# Mutational analysis of a nanobody against an Anolis armadillo-like protein

The target is Armadillo like helical domain containing 2 from Anolis, possibly one domain of it.

Target sequence: VEMRIRWPFQLLHWNSQQSMMIMGNVFTILRSWYYTHIKETEEPPLKLIDPIFHHHKIKTYGNYLRNTEQPMEERARAALYIGLLAYTGGVRAAGLASEYIKDMTDILLMPETNGKESIDVLKGLCSVCYINYTNQDVAKDHHLAEVLIAYLDEDENSPDADPDIILVKFWVCYLMTVLCCNNVPFIKLLHEMGGQMLENKLETLCYLEWLGWPRNYAELMVSLLGYKKTNIQLDLGGKD

Starting nanobody, numbered sequentially along the chain: EVQLVESGGGLVQAGGSLRLSCVASGIRISLAVLAWYRQPPGNERDWVATILASNIDFADSVKGRFTVSRDNAKNTLYLQMNSLEPEDTATYYCWDALGEIWGQGTLVTVSS

Predicted starting complex, target first:
């Protein structure tokens, strides 16, 4: 007898409401970050000629992100802020943020990037790519799928493992969910590149407690990729 | 800046073994997509192996004879070559797929 909740993943697509039900609580947290750290402290009157909401702010944080003389903590935080500005600024702001997806992905590869910094960048990437198929394609073109697979394969039992490695992997699973939402090409890419290793790693994460998370996003990814954890179902829940 | 430096090449008799090293800087080797290529004298570069995380793929011509491993503490990728044949004579290169960066290569000569 299976102890896991079943998801009806035979549907060809998720509508906006289903996406919000699955991912919405995490974005509520990210939106609260925007209001706490960005909107109230950095919202001067907009210039009359600013053609895209958040345009100047996104470019300013883009410069911080690219500044190799800044500590990695500040660069990673800039990635988070770019993502939140893109998420709250609408489709055109998300389009401006697209330019920085490569820079964010590159930071994940750098030797000096620690787990807390990786999480800030992962949150930024989630926010830039959320329900934005163009940005998801840009992320694919810059090899984000490969980087995320490698992040999941990192050995959490190594004596040198980052103390935040499990939380990093949880954010990786969530970002994979965002990238795969109604994106069959991305689902196929992850399945093909990850193979048995990805299946094994996701299965291991399925059995961990996801304290503070609204769902086990590793279970969701196992289902989306069609792996052999039979009878895994995601609770779409009723309204309210 | 990403840099790759190969070493460990040399002259070896057929049937022998050799281990090549590729030391990376500017990227974490455990997160990179890396490959080994080889260029026989007067020929084009041929793919040998690719590593992504724990996934390793080999060309049919070397499968079973070559293995790939990493040492994350030294940020180093290894190519262990066993049962070497004269056809394995080539300059061996390490390649970073994401940055499209090549190393300078290390020469392996297998004598009969």
């Amino acid at each position: 007898v299976e102890m896991r909740i079943r998801w009806p993943f035979q549907l060809l697509h998720w509508n906006s409401q289903q996406s919000m039900m699955i991912m919405g609580n995490v974005f509520t947290i990210l939106r609260s970050w925007y209001y706490t750290h960005i909107k109230e402290t950095e919202e001067p009157p907009l210039k009359l000629i600013d053609p895209i909401f958040h345009h100047h702010k996104i470019k300013t944080y883009g410069n911080y992100l690219r500044n190799t003389e800044q500590p990695m903590e500040e660069r990673a935080r800039a990635a988070l802020y770019i993502g939140l500005l893109a998420y709250t600024g609408g489709v055109r702001a998300a389009g401006l943020a697209s330019e920085y997806i490569k820079d964010m992905t590159d930071i994940l590869l750098m030797p000096e990037t620690n787990g807390k910094e990786s999480i800030d960048v992962l949150k930024g990437l989630c926010s830039v790519c959320y329900i934005n198929y163009t940005n998801q394609d840009v992320a694919k073109d810059h090899h984000l799928a490969e980087v995320l697979i490698a992040y999941l394969d990192e050995d959490e039992n190594s004596p040198d493992a980052d103390p935040d490695i499990i939380l990093v992997k949880f954010w990786v699973c969530y970002l994979m969910t965002v990238l795969c939402c109604n994106n069959v090409p991305f689902i196929k890419l992850l399945h093909e590149m990850g193979g048995q290793m990805l299946e094994n790693k996701l299965e291991t994460l399925c059995y961990l407690e996801w304290l503070g998370w609204p769902r086990n996003y590793a279970e969701l990814m196992v289902s989306l990729l069609g792996y052999k954890k039979t009878n895994i179902q995601l609770d779409l829940g009723g309204k309210d | 800046e990403v840099q790759l430096v190969e070493s460990g090449g040399g002259l070896v008799q057929a049937g022998g073994s050799l281990r090549l090293s590729c030391v990376a800087s500017g990227i974490r080797i455990s997160l990179a997509v890396l490959a080994w290529y080889r260029q026989p004298p007067g020929n084009e570069r041929d793919w040998v192996a690719t590593i992504l995380a724990s996934n390793i793929d080999f060309a049919d011509s070397v499968k079973g004879r070559f293995t790939v491993s990493r040492d994350n503490a030294k940020n180093t990728l290894y190519l262990q070559m066993n049962s070497l044949e004269p056809e394995d004579t080539a300059t061996y290169y390490c390649w970073d797929a994401l940055g499209e960066i090549w190393g300078q290569g290390t020469l392996v000569t297998v004598s009969s």

All structures and binding effects described here are computed predictions, not measurements.

Step 1. In the R28A+L31Y+L52Q variant, the predicted interaction with the target is greatly weakened. In the starting binder's CDR1, R28 forms a backbone hydrogen bond with target L109, lies against M110 and P111, and makes a salt bridge with E154. L31 rests on target L109, A150, Y151 and E154, while L52 in CDR2 meets E146. Alanine cannot supply the salt bridge, but the variant has no reliable pose and the loss cannot be assigned to one mutation.

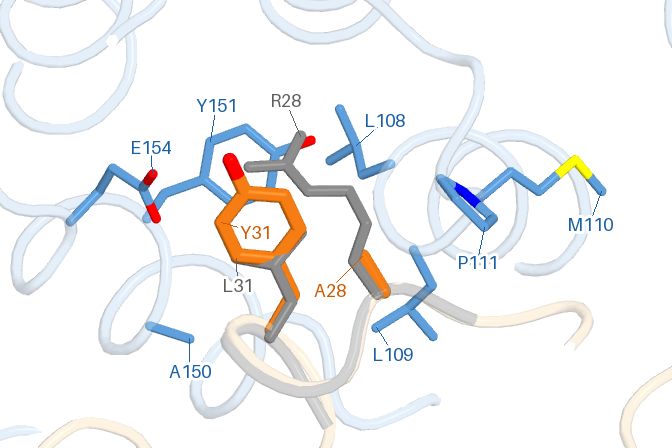
L31Y and R28A near target L109, Y151 and E154, with old side chains in gray, new ones in orange and target residues in blue. Only one of the repeated predictions is pictured each time, with dashes for its possible hydrogen bonds; the discussion ignores those that don't recur across predictions.

Step 2. For L31I, predicted affinity is compromised. Isoleucine touches the same target residues as leucine: L109, A150, Y151 and E154. The contacts do not explain the decline, and the starting design remains the current lead.

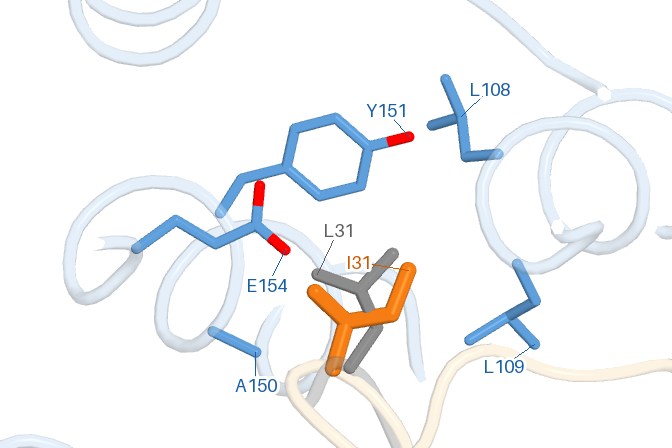
L31I with target L109, A150, Y151 and E154.

Step 3. Should the binder carry L98F, its affinity is expected to rise. This CDR3 position keeps its contacts with target L109 and H143 and now also reaches E146 and V147, while binder L52 gains a contact with I149. The larger ring probably helps by burying more of this helical surface. The variant becomes the current lead.

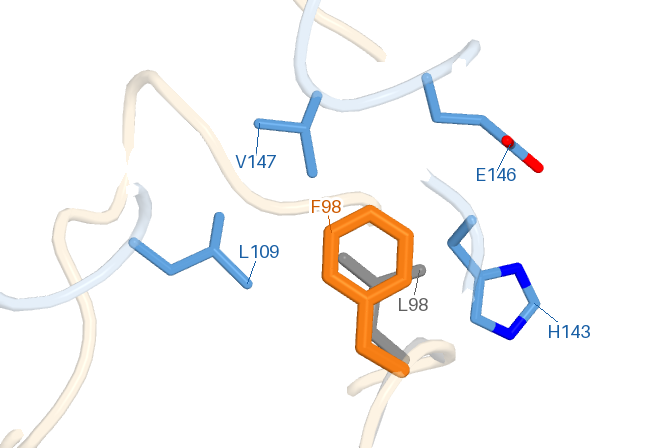
L98F with target L109, H143, E146 and V147.

Step 4. With G26V+R28S+S30G+F98S, the modelled interaction is much weaker. Binder G26 only grazes target M110 and P111, but the other mutations remove the R28 salt bridge to E154, the S30 hydrogen bond to the same glutamate, and the ring at 98. No dependable pose emerges. Losing several anchors at once is a plausible cause, and the current lead is unchanged.

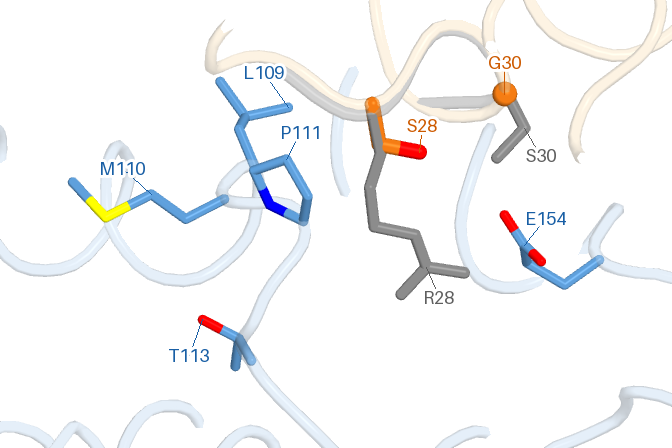
R28S and S30G near target P111 and E154, with the variant laid onto the earlier design's pose.

Step 5. The computed affinity of I56T+A97L+F98H is greatly improved. In CDR3, L97 settles against target H143, which alanine hardly reaches, while H98 retains only the L109 contact. Position 56 in CDR2 has no stable contact before or after. Leucine may take over some of the packing that phenylalanine supplied, although no mutation is isolated and the contacts do not account for so large a gain. All three are carried forward.

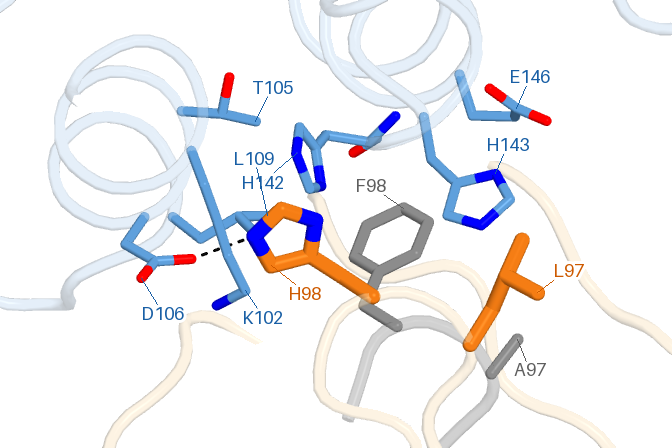
F98H and A97L with target L109, H143 and E146.

Step 6. If the binder carries N55G, its predicted affinity falls steeply. In the current lead, N55 of CDR2 hydrogen-bonds to the backbone of target M193 and G194 and lies against M197, whereas glycine makes no lasting contact. Binder S54 engages these three residues instead, but gives up both hydrogen bonds to D153. A polar side chain at 55 thus appears to hold the loop where it can bind both sites. The mutation is not kept.

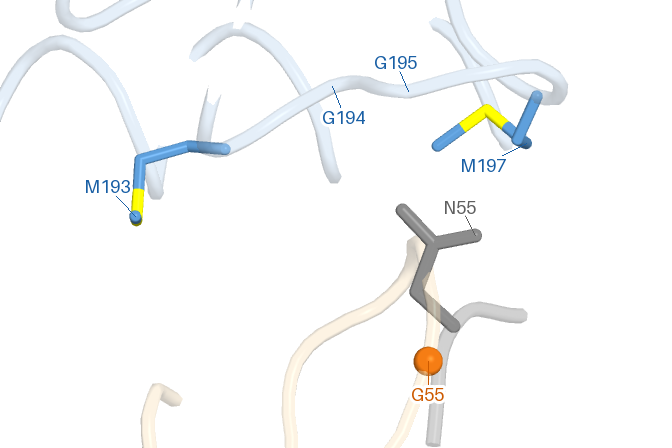
N55G with target M193, G194 and M197.

Step 7. In the G26T+I27L+L31F variant, the computed interaction is sharply weakened. Binder T26 remains peripheral, L27 gains a firmer contact with target L109, and H98 picks up H142. However, F31 loses L109 while keeping A150, Y151 and E154, and the hydrogen bond from binder S30 to E154 disappears. The bulky ring may disturb CDR1, although either of the other mutations could contribute. The current lead stands.

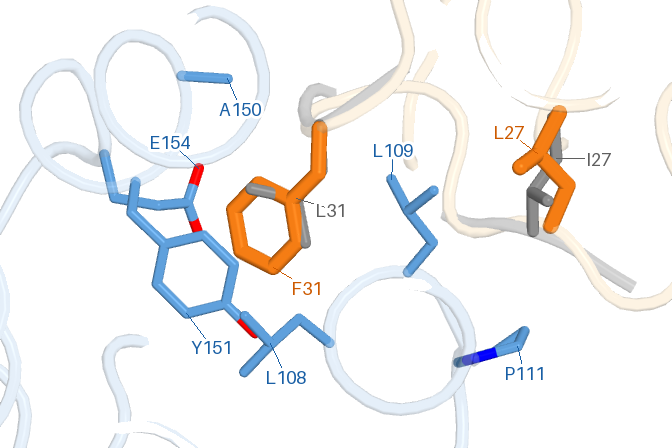
L31F and I27L with target L109, A150, Y151 and E154.

Step 8. For I27Y+S30Y+S54G, predicted affinity is severely compromised. Binder I27 only brushes target L109 and P111, but S30 and S54 hydrogen-bond to E154 and D153, respectively. Small hydroxyl side chains suit these carboxylates; tyrosine places its hydroxyl much farther out, and glycine has none. With no reliable pose for the variant, this explanation remains an inference, and the mutations are discarded.

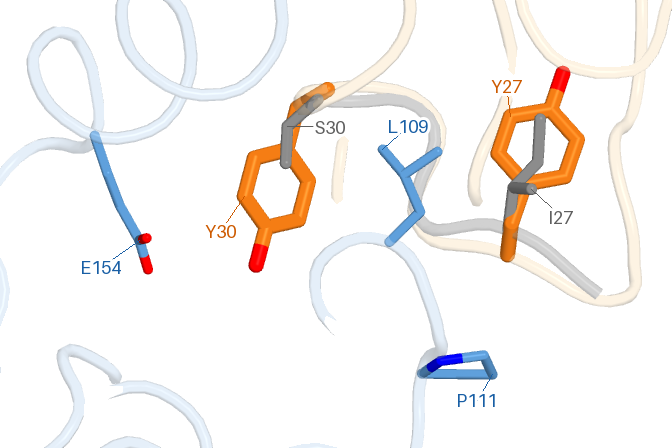
S30Y and I27Y near target L109, P111 and E154.

Step 9. Should the binder carry G26A+I27V+L97N+H98N, its affinity is expected to fall. Binder positions 26 and 27 keep their marginal contacts, and N98 still meets target L109. The clearest change is at 97, where asparagine scarcely reaches target H143. This suggests that leucine's nonpolar packing is useful, though it is not tested alone. The current lead is retained.

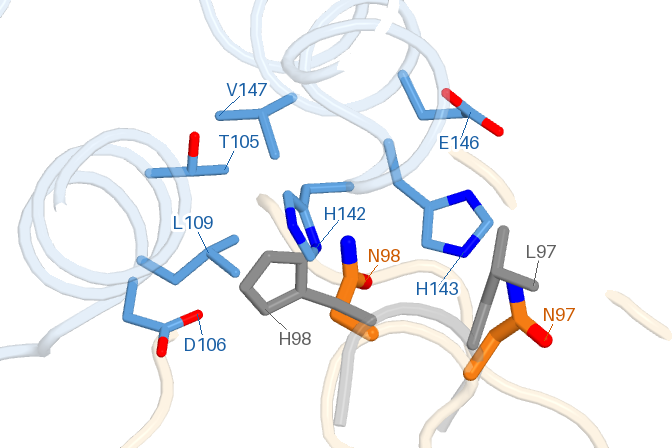
H98N and L97N with target L109, H143 and E146.

Step 10. With I29V+V33T+N55Q+G99N, the modelled interaction is strengthened. Binder Q55 keeps the hydrogen bond to the target M193 backbone and the M197 contact, but not the bond to G194. T33 touches target E146 more lightly than valine does, and positions 29 and 99 have no steady contact in either design. Elsewhere, binder I27 closes on L109 as L31 leaves it, and L97 extends to E146. These exchanges do not identify the source of the gain. All four mutations enter the current lead.

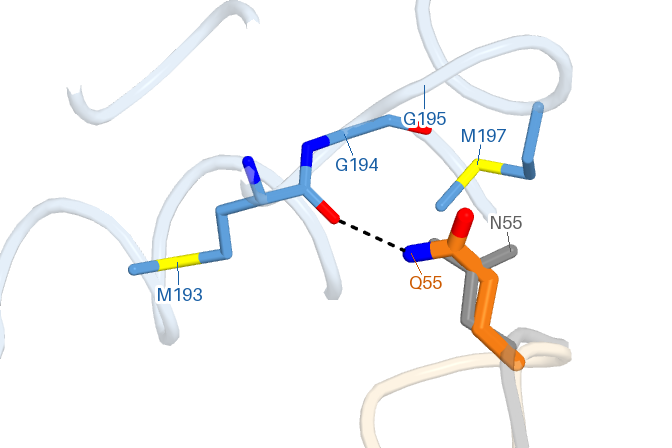
N55Q with target M193, G194 and M197.

Step 11. The predicted affinity of S30A+L31R+S54A+L97F is heavily compromised. Binder R31 forms a salt bridge with target E154 and hydrogen bonds to Y151 and the L108 backbone, but R28 loses its own bridge to E154. The alanines remove the side-chain hydrogen bonds to E154 and D153, and F97 loses E146 and only skims H143. The new polar contacts, including bonds from R28 and Q55 to the target backbone, apparently fail to repay these losses. The variant is set aside.

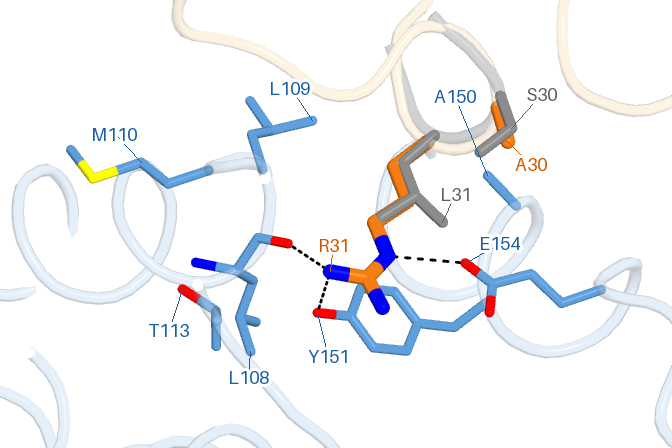
L31R and S30A with target L108, Y151 and E154.

Step 12. If the current lead carries L31I, its affinity is expected to hold roughly steady. Isoleucine keeps target A150, Y151 and E154 and adds L109 and V147, while binder R28 gains hydrogen bonds to Y151 and the L108 backbone. The extra contacts bring no clear benefit, so leucine stays. Because the same mutation is unfavorable in step 2, its effect seems to depend on the surrounding sequence.

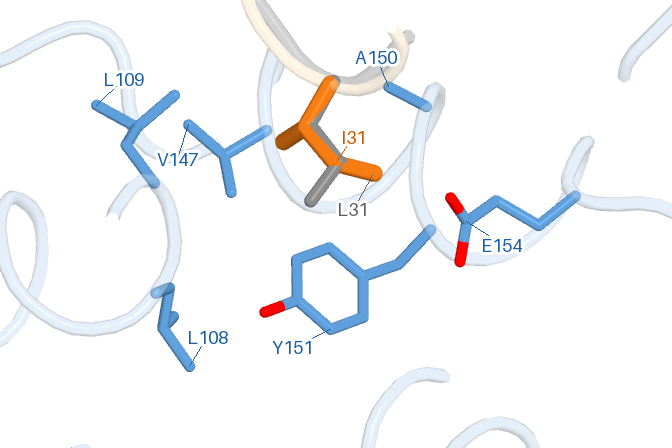
L31I with target L109, V147, A150, Y151 and E154.

Step 13. In the R28I+A32L+L52M+S54H variant, the predicted interaction is greatly weakened, and the binder adopts a different pose. I28 lies against target H143, away from arginine's former partners, and L32 loses alanine's faint contact with L109. M52 moves from target E146, I149 and M193 to D153 and E154. H54 leaves D153 to bond with L108, M110 and E154 and rest on P111 and Y151. Removing the R28 and S54 side chains may release the original orientation. None of these mutations is retained.

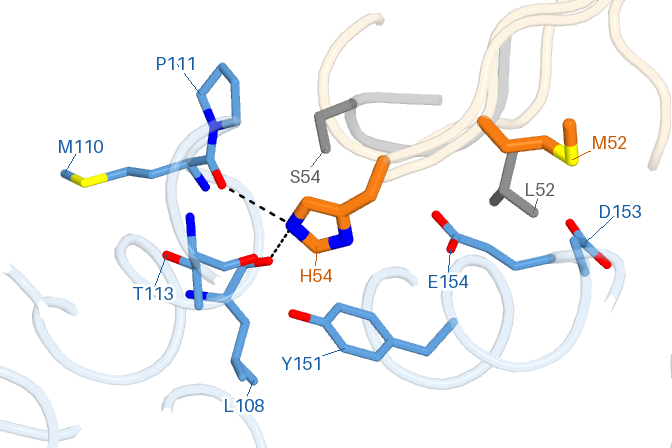
S54H and L52M near target Y151, D153 and E154, with the old binder laid onto the new pose.

Step 14. For L52I+A53R+L97I, computed affinity is severely compromised. Binder I52 loses all of leucine's contacts with target E146, I149 and M193, and I97 keeps H143 but loses E146. R53 retains alanine's contacts with A150 and D153, adds I149 and M197, and hydrogen-bonds to the M193 backbone, while Q55 loses its bond there. Arginine may displace its neighbors, or isoleucine's branching near the backbone may shorten its reach; this step cannot separate the two. The current lead stays.

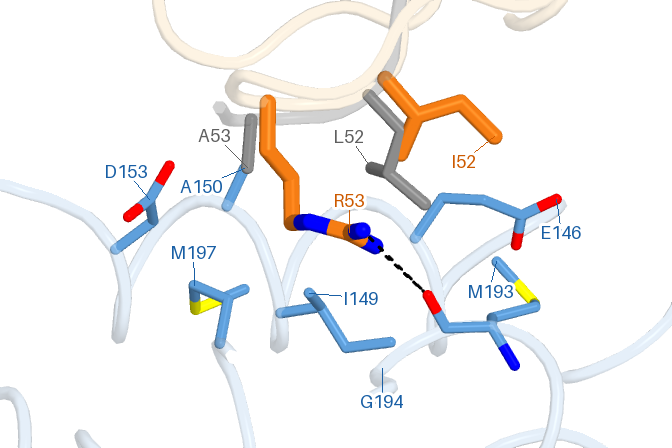
A53R and L52I with target E146, I149, D153 and M193.

The best design overall is that of step 10, which differs from the start by I29V+V33T+N55Q+I56T+A97L+L98H+G99N. It has a confidently modelled interface and is predicted to bind far better than the starting nanobody.

Final sequence: EVQLVESGGGLVQAGGSLRLSCVASGIRVSLATLAWYRQPPGNERDWVATILASQTDFADSVKGRFTVSRDNAKNTLYLQMNSLEPEDTATYYCWDLHNEIWGQGTLVTVSS

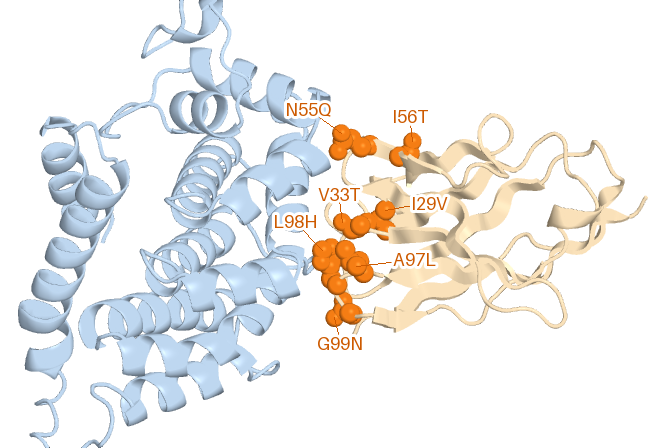
The final complex, with the target in pale blue, the binder in pale orange and side chains that differ from the start as orange spheres.

The predictions favor a binder that combines polar anchors with moderately sized packing residues. In CDR1, R28 and S30 pair with target E154, while I27 packs against L109 and L31 against A150 and Y151. In CDR2, L52 covers target E146, I149 and M193, a small A53 sits over A150, and S54 hydrogen-bonds to D153. An amide at 55, asparagine or glutamine, reaches the M193 backbone. In CDR3, the favored pair is L97 against target H143 and E146 with H98 against L109.

The clearest change to avoid is glycine at 55, and isoleucine at 31 offers no predicted advantage. Replacing R28, S30 or S54, placing an aromatic residue or arginine at 31, enlarging 53, and exchanging either leucine at 52 or 97 all accompany weaker predicted binding, although only in combination with other mutations. For this target, the predictions favor preserving the bonds to D153, E154 and the M193 backbone over adding contacts at their expense.